# Reviewing a minibinder against the toxin YoeB

This site on YoeB, a toxin from the Parcubacteria group, poses a mixed chemical problem. Its strands present aliphatic and aromatic side chains, while the neighbouring helices and loops mix further hydrophobic groups with hydroxyls, amides and charges. A binder has to cover the greasy surface without leaving polar groups buried and unpaired.

Target sequence: MNLLKTKNYIKSTSSLPKKDQVMVLKQERLLAKDMFDSRLHTKKLSGFLNDKVFSFRITRNYRGIFRLSSNDIILFAIGHRKDIYDSLN

Starting minibinder, 92 residues: MSLAAARAFFDSAFRRLLPVLRPGRRRGVRRVLGETVMRIAASEESEAALKRRFLRELRETGPEGREKRALEFVFRLFLSMVEYERAARRRQ

The predicted pose of the binder on its target:
């Protein structure tokens, strides 16, 4: 599947420590191959009716947010797990 | 983004934020988030103006720490989704 990245996702990636930016790339490769790979810990965010919005694991503390659209994966944001799960889980 | 989609996003975000919010702040934060979502969906202001307004109104409602961080993340995520939808419409 193709990964499409918003400006906010790119900015979120760039603001992480370099070590974590490497993990973003590794997890993005897994996501493009199989979004259900067990290493991604993919979760559907249940508050988005009719939209398939998901989180995936980047590191212990960081998650990415994406949506499916046709053959594309649209990457919207990276955030700390506490901020995401307190607000979107 | 349609008005119905904006309302659905607002309802989802607010429902998930309830556990983070102190009870006395829920009504004010709901108003600020709802108004911001509607302004973004209506394309009434620039993104810079929307950011200034959102941050000002959030400060006036008094959230701190975890509440502020969660609301800021929801705002960034919503703008990210709206930006994508607007770019997609321009390609049609």
């Amino acid at each position: 599947m193709n990964l499409l990245k918003t400006k906010n996702y790119i900015k979120s990636t760039s603001s992480l420590p370099k070590k974590d930016q490497v993990m973003v790339l590794k997890q993005e490769r897994l996501l493009a191959k199989d979004m259900f790979d067990s290493r991604l810990h993919t979760k559907k965010l249940s508050g988005f009716l009719n939209d398939k919005v998901f989180s995936f694991r980047i590191t212990r503390n960081y998650r990415g947010i994406f949506r499916l659209s046709s053959n594309d994966i649209i990457l919207f944001a990276i955030g700390h797990r506490k901020d995401i799960y307190d607000s979107l889980n | 983004m349609s008005l119905a989609a904006a309302r659905a996003f607002f309802d989802s975000a607010f429902r998930r934020l309830l556990p983070v919010l102190r009870p006395g702040r829920r009504r004010g934060v709901r108003r600020v988030l709802g108004e911001t979502v509607m302004r973004i969906a209506a394309s009434e202001e620039s993104e810079a103006a929307l950011k200034r307004r959102f941050l000002r109104e959030l400060r006036e409602t008094g959230p701190e720490g975890r509440e502020k961080r969660a609301l800021e993340f929801v705002f960034r995520l919503f703008l990210s989704m709206v930006e994508y939808e607007r770019a997609a419409r321009r390609r049609q």

All structures and outcomes described here are computed, and none is measured. Each design is compared with the incumbent, the best design up to that point.

At the start, binder helix 4 lays Phe73, Leu77, Met81 and Tyr84 across the target's strands. Binder helix 1 reaches the target's Phe48 loop and C-terminal end.

## The polar rim

The first design mutates binder Val20, which rests against target Asp86, to Arg. The change is predicted to be neutral and is not kept. Arg20 forms a salt bridge with Asp86, but binder Ser12 loses its hydrogen bond to the backbone of target Gly47, so gains and losses may cancel.

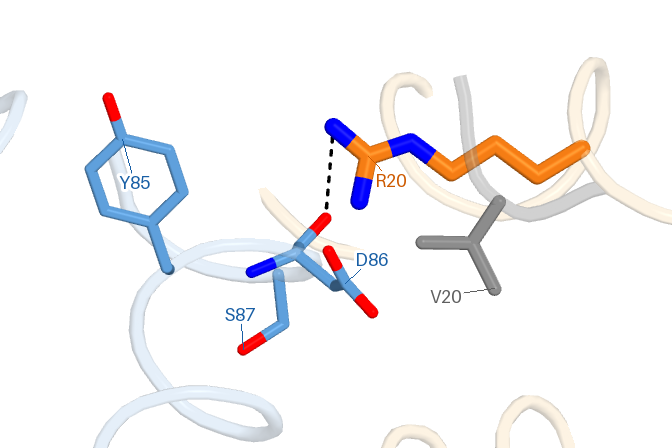
Binder Val20 to Arg beside target Tyr85, Asp86 and Ser87, with the old side chain gray, the new one orange and target residues blue. In every panel, a dashed line is a polar contact in that particular model; the description keeps to bonds found in a majority of the models.

Binder Arg76, hydrogen-bonded to target Asn8, becomes Gln. Predicted affinity is about the same, and the starting design stays. Gln76 only grazes Asn8, suggesting that this bond alone contributes little.

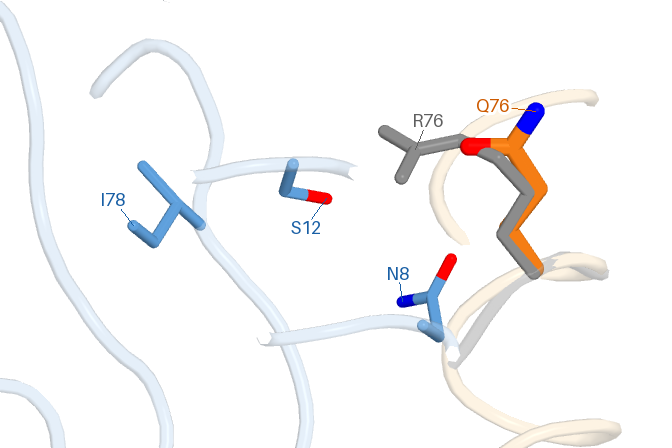
Binder Arg76 to Gln, with target Asn8, Ser12 and Ile78.

Binder Ala13 to Ser alters a residue in faint contact with target Ser87. This design is superior by the score and becomes the incumbent. Ser13 merely brushes target Tyr85. Elsewhere, binder Tyr84 gains contact with target Thr6, while binder Leu77 loses target Phe76. A small shift in seating is possible, but the contacts offer no clear explanation.

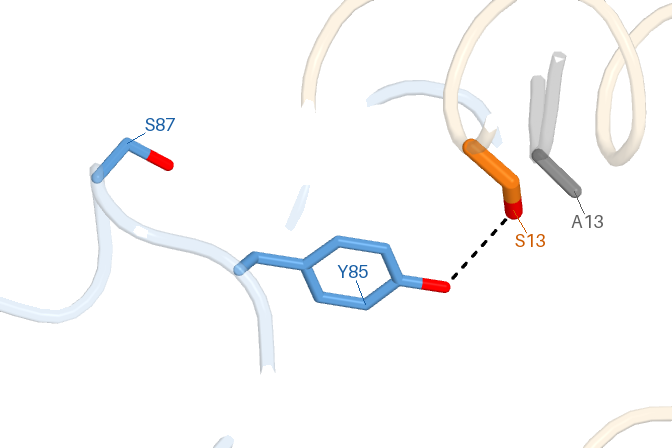
Binder Ala13 to Ser, with target Tyr85 and Ser87.

## The strand face and the C-terminal helix

Two binder mutations come together, Leu77 to Phe and Tyr84 to Ile. Leu77 touches target Ile65, and Tyr84 covers target Thr6, Ile74 and Phe76. The modelled interaction gets much weaker. Phe77 adds target Phe48 and Phe76, and Ile84 keeps the tyrosine's partners, but binder Met81 loses target Val53. The new ring may crowd Met81, or Ile may cover the strands less well; the two effects cannot be separated.

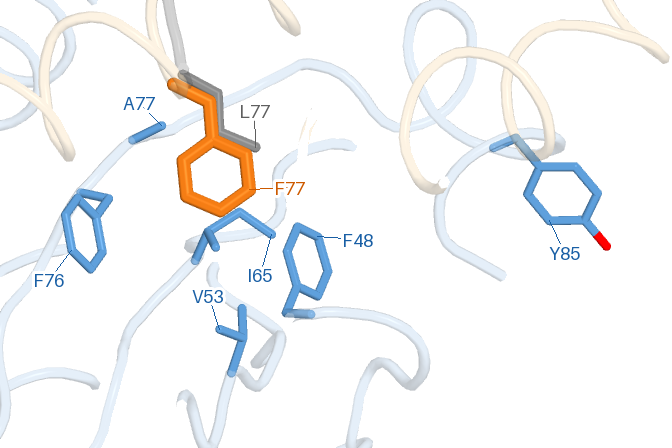
Binder Leu77 to Phe among target Phe48, Val53, Ile65 and Phe76.

Binder Val20 to Arg is next made in the Ser13 incumbent, where the valine only skims target Asp86. Predicted affinity is lower. The salt bridge to Asp86 forms, while binder Arg16 loses a hydrogen bond to the backbone of target Ser46. Arg20 lies one helical turn from Arg16 and may unsettle this like-charged neighbour.

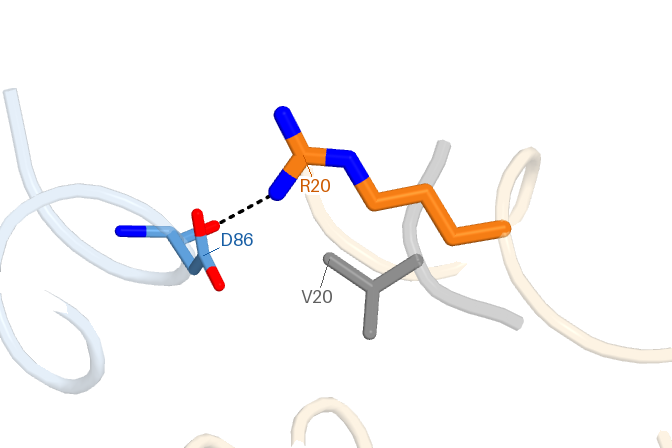
Binder Val20 to Arg near target Asp86, with the old binder laid onto the new pose.

Binder Ser80 to Ala changes a residue that hydrogen-bonds to target Thr6 and the Phe76 backbone and sits against target Asn8. The mutation is predicted to be harmless, though it is not adopted. Ala80 retains only the Asn8 contact. The hydroxyl's bonds may do little more than repay the cost of removing it from water.

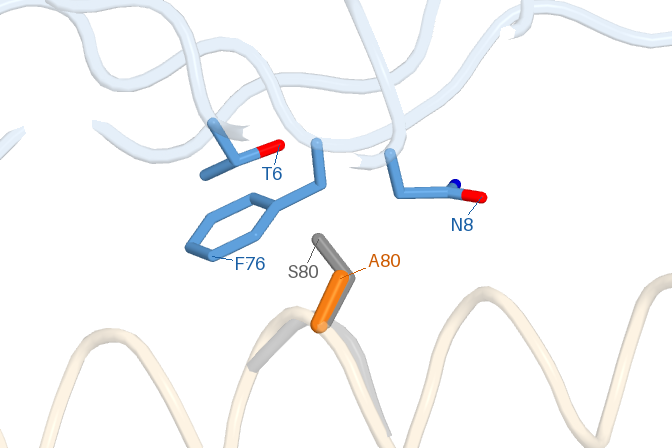
Binder Ser80 to Ala, with target Thr6, Asn8 and Phe76.

The next design combines binder Val74 to Leu with Glu85 to Asp; in the incumbent, neither residue holds a steady target contact. The pair is predicted to be beneficial, and both are carried forward. Leu74 reaches target Tyr85, and Asp85 forms a salt bridge with target Arg67, as Glu85 does in the starting design. Longer hydrophobic reach, a better-placed charge or both could be responsible.

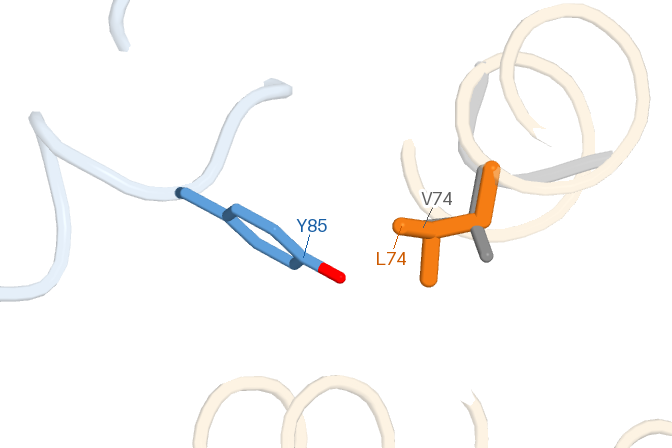
Binder Val74 to Leu, with target Tyr85.

In this incumbent, binder Val20 has no consistent target partner, and it is again mutated to Arg. The design is far inferior by the score. Arg20 pairs with target Asp86, but binder Arg16 loses its bond to target Ser46, binder Arg66 its bond to the target Lys82 backbone, and binder Arg69 its packing against target Asp83. Another arginine plausibly disturbs those already serving this edge.

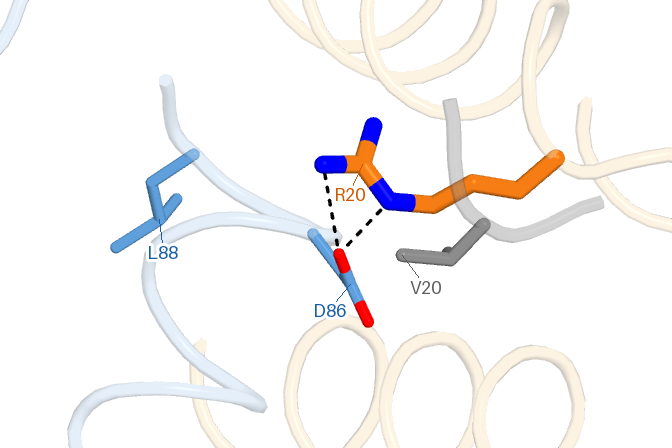
Binder Val20 to Arg, with target Asp86 and Leu88.

Binder Arg76 to Glu is paired with Met81 to Thr. Arg76 now hydrogen-bonds to target Asn8 and Ser12, while Met81 nestles among target Phe48, Val53 and Phe76. Predicted affinity is much lower. Glu76 scarcely reaches Asn8, and the short, polar Thr81 keeps only Phe76. Lost hydrogen bonds and lost hydrophobic burial are both plausible causes.

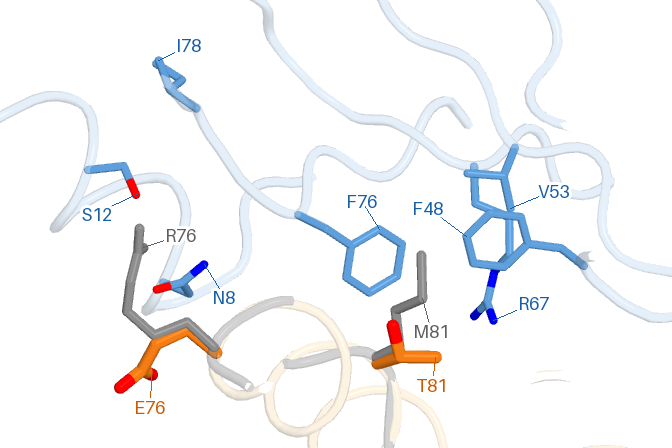
Binder Met81 to Thr and Arg76 to Glu, with target Asn8, Ser12, Phe48, Val53 and Phe76.

Binder Phe73, lying over target Ala77, Gly79 and Ile84, becomes Trp. This is predicted to be harmful. The indole adds target Ile65, Ile78 and Leu88 and hydrogen-bonds to the Ile78 backbone, yet binder Arg76 loses its bonds to target Asn8 and Ser12. The larger ring seems to win its contacts at its neighbours' expense.

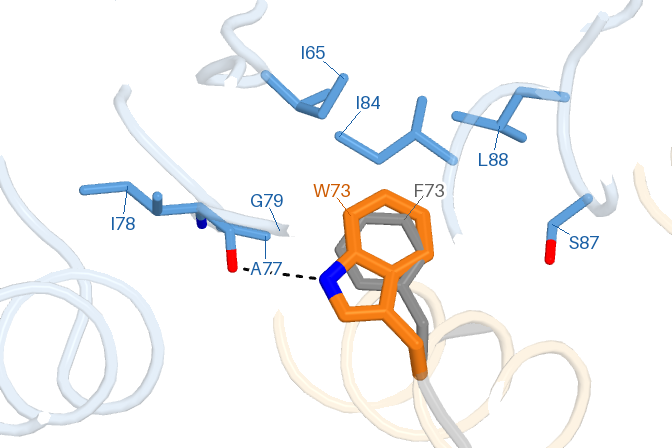
Binder Phe73 to Trp among target Ile65, Ala77, Ile78, Gly79, Ile84 and Leu88.

## The periphery and the Phe48 loop

Binder Glu44 to Arg reverses the charge of a loop residue that does not engage the target. The modelled interaction is essentially unchanged, and the incumbent stands. Arg44 finds no partner either, probably because it is too far away.

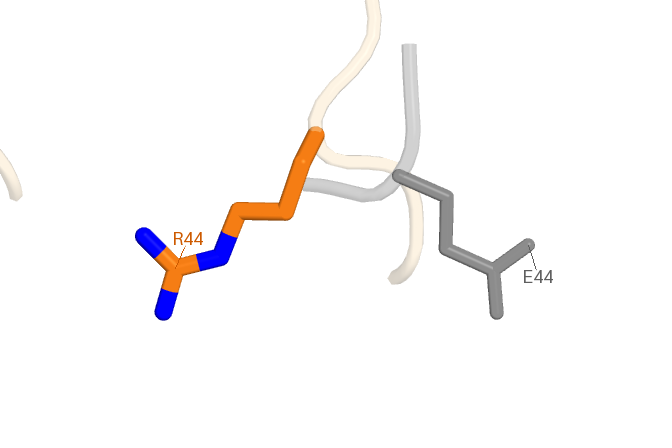
Binder Glu44 to Arg, with no target residue close enough to draw.

Binder Ala5, just within reach of target Leu49, becomes Leu. The mutation is predicted to be neutral and is left behind. Leu5 settles against target Phe48 and Leu49, but contact at this edge may be too exposed to add much.

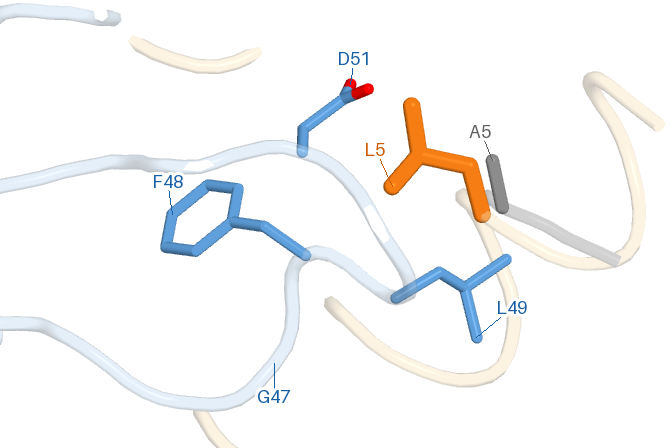
Binder Ala5 to Leu, with target Gly47, Phe48, Leu49 and Asp51.

Binder Val82 to Ala shortens a helix 4 side chain with no lasting target contact. It is predicted to be helpful and joins the incumbent. Ala82 also stays clear of the target. Binder Leu74 gains target Leu88, while binder Arg66 and Arg69 give up contacts at target Lys82 and Asp83. Alanine suits a helix better than β-branched valine does, so the benefit may be indirect.

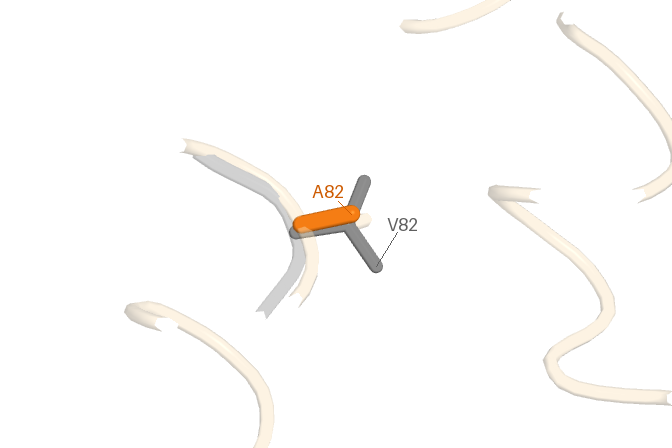
Binder Val82 to Ala, with no target residue near enough to show.

## The contact faces of helices 4 and 1

Binder Arg76, still bonded to target Asn8 and Ser12, is mutated to Val. The modelled interaction gets weaker. Val76 makes only glancing contact with Asn8. So does the tolerated Gln, but in a background where Arg76 has no Ser12 bond to lose. That difference, or valine's poorer fit to a helix, may explain the contrast.

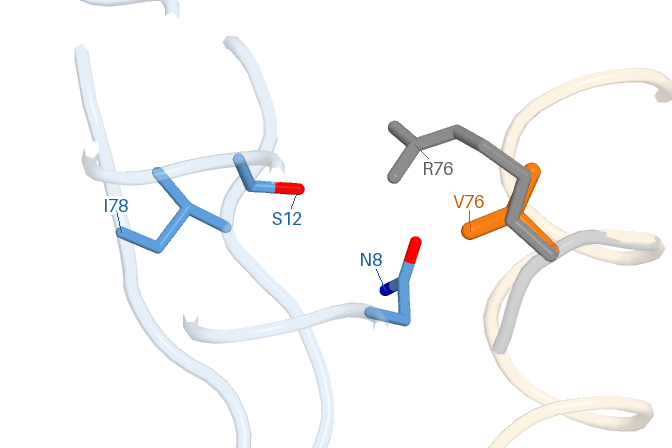
Binder Arg76 to Val, with target Asn8, Ser12 and Ile78.

Binder Leu74 to Met replaces a side chain that now leans on target Ser87 and Leu88. The result is inferior by the score. Met74 contacts target Tyr85 instead, and binder Arg16 likewise trades Ser87 and Leu88 for Tyr85. Leucine's shape may hold the target's C-terminal end in a more favorable arrangement.

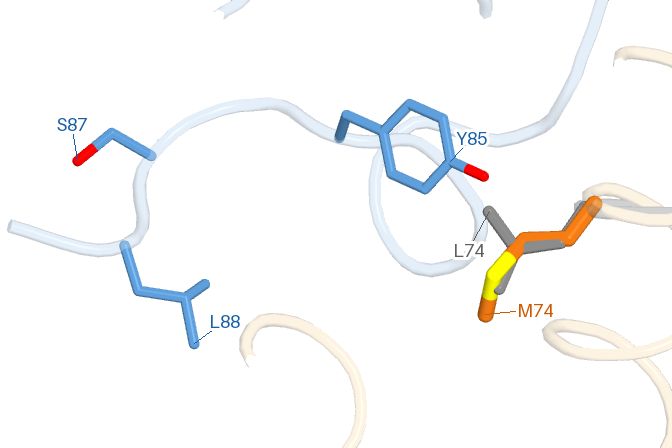
Binder Leu74 to Met, with target Tyr85, Ser87 and Leu88.

Binder Ser13 to Asp comes with Val20 to Leu. Ser13 lightly touches target Ser87 and Leu88, and Val20 meets target Asp86. Together they are predicted to be strongly deleterious. Asp13 has no steady partner, Leu20 contacts target Phe48, and binder Phe9 loses its backbone hydrogen bond with target Gly47. This suggests that helix 1 sits differently, though neither mutation can be singled out.

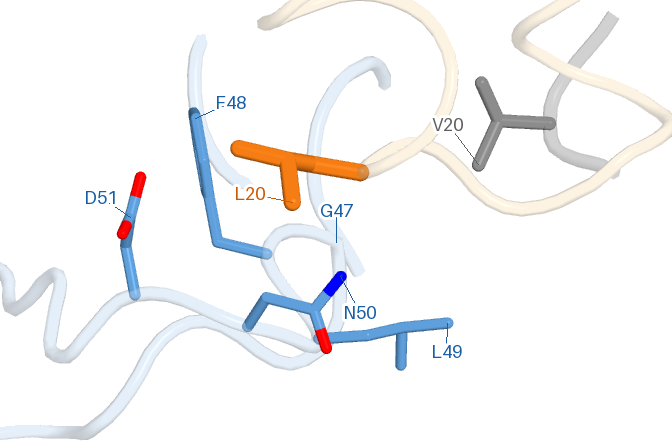
Binder Val20 to Leu near target Gly47, Phe48 and Leu49, with the old binder laid onto the new pose.

Binder Ser80, beside target Asn8 and bonded to target Thr6 and the Phe76 backbone, becomes Val. Predicted affinity is far lower. Val80 touches the same residues without hydrogen bonds, and binder Arg16 loses target Ser87 and Leu88. Since Ala gives up the same bonds with no predicted cost, valine's branched bulk is the likelier problem.

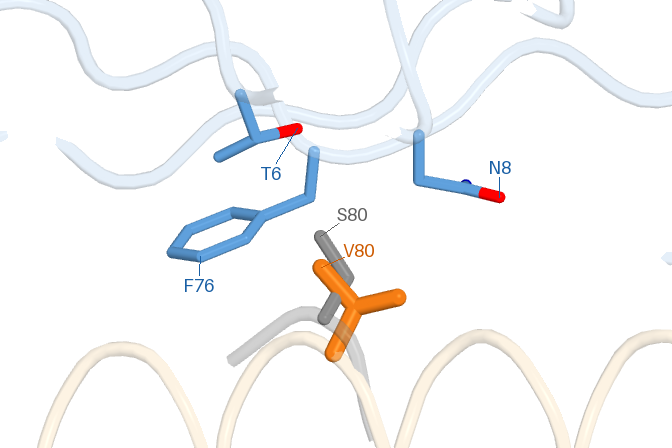
Binder Ser80 to Val, with target Thr6, Asn8 and Phe76.

## The whole interface

The best design carries Ala13 to Ser, Val74 to Leu, Val82 to Ala and Glu85 to Asp. It is far superior to the start by the score, and its interface is predicted with confidence.

Final sequence: MSLAAARAFFDSSFRRLLPVLRPGRRRGVRRVLGETVMRIAASEESEAALKRRFLRELRETGPEGREKRALEFLFRLFLSMAEYDRAARRRQ

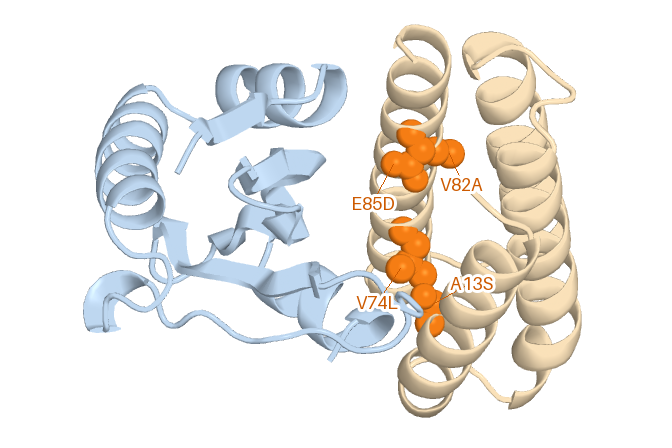
The final complex, with the target pale blue, the binder pale orange and side chains that differ from the start as orange spheres.

The predictions favor a helix that covers the target's strands with closely fitted hydrophobic side chains: binder Phe73, Leu77, Met81 and Tyr84, with Leu74 against target Leu88. Extra bulk at 73 and Met at 74 are disfavored, while the evidence for 77, 81 and 84 comes only from paired mutations. Binder position 80 is best kept small, as Ser or Ala, and Ala is preferred to Val at 82.

Around this core, the favored arrangement places binder Arg76 at target Asn8 and Ser12, binder Asp85 at target Arg67, and binder Arg66 and Arg69 at target Asp86 and Asp83. On helix 1, it keeps Ser13, with Phe9 on the target's Phe48 loop and Arg16 linking that loop to the target's C-terminal end. The predictions argue against Val at 76 or 80, Arg at 20, and new contacts that displace established ones.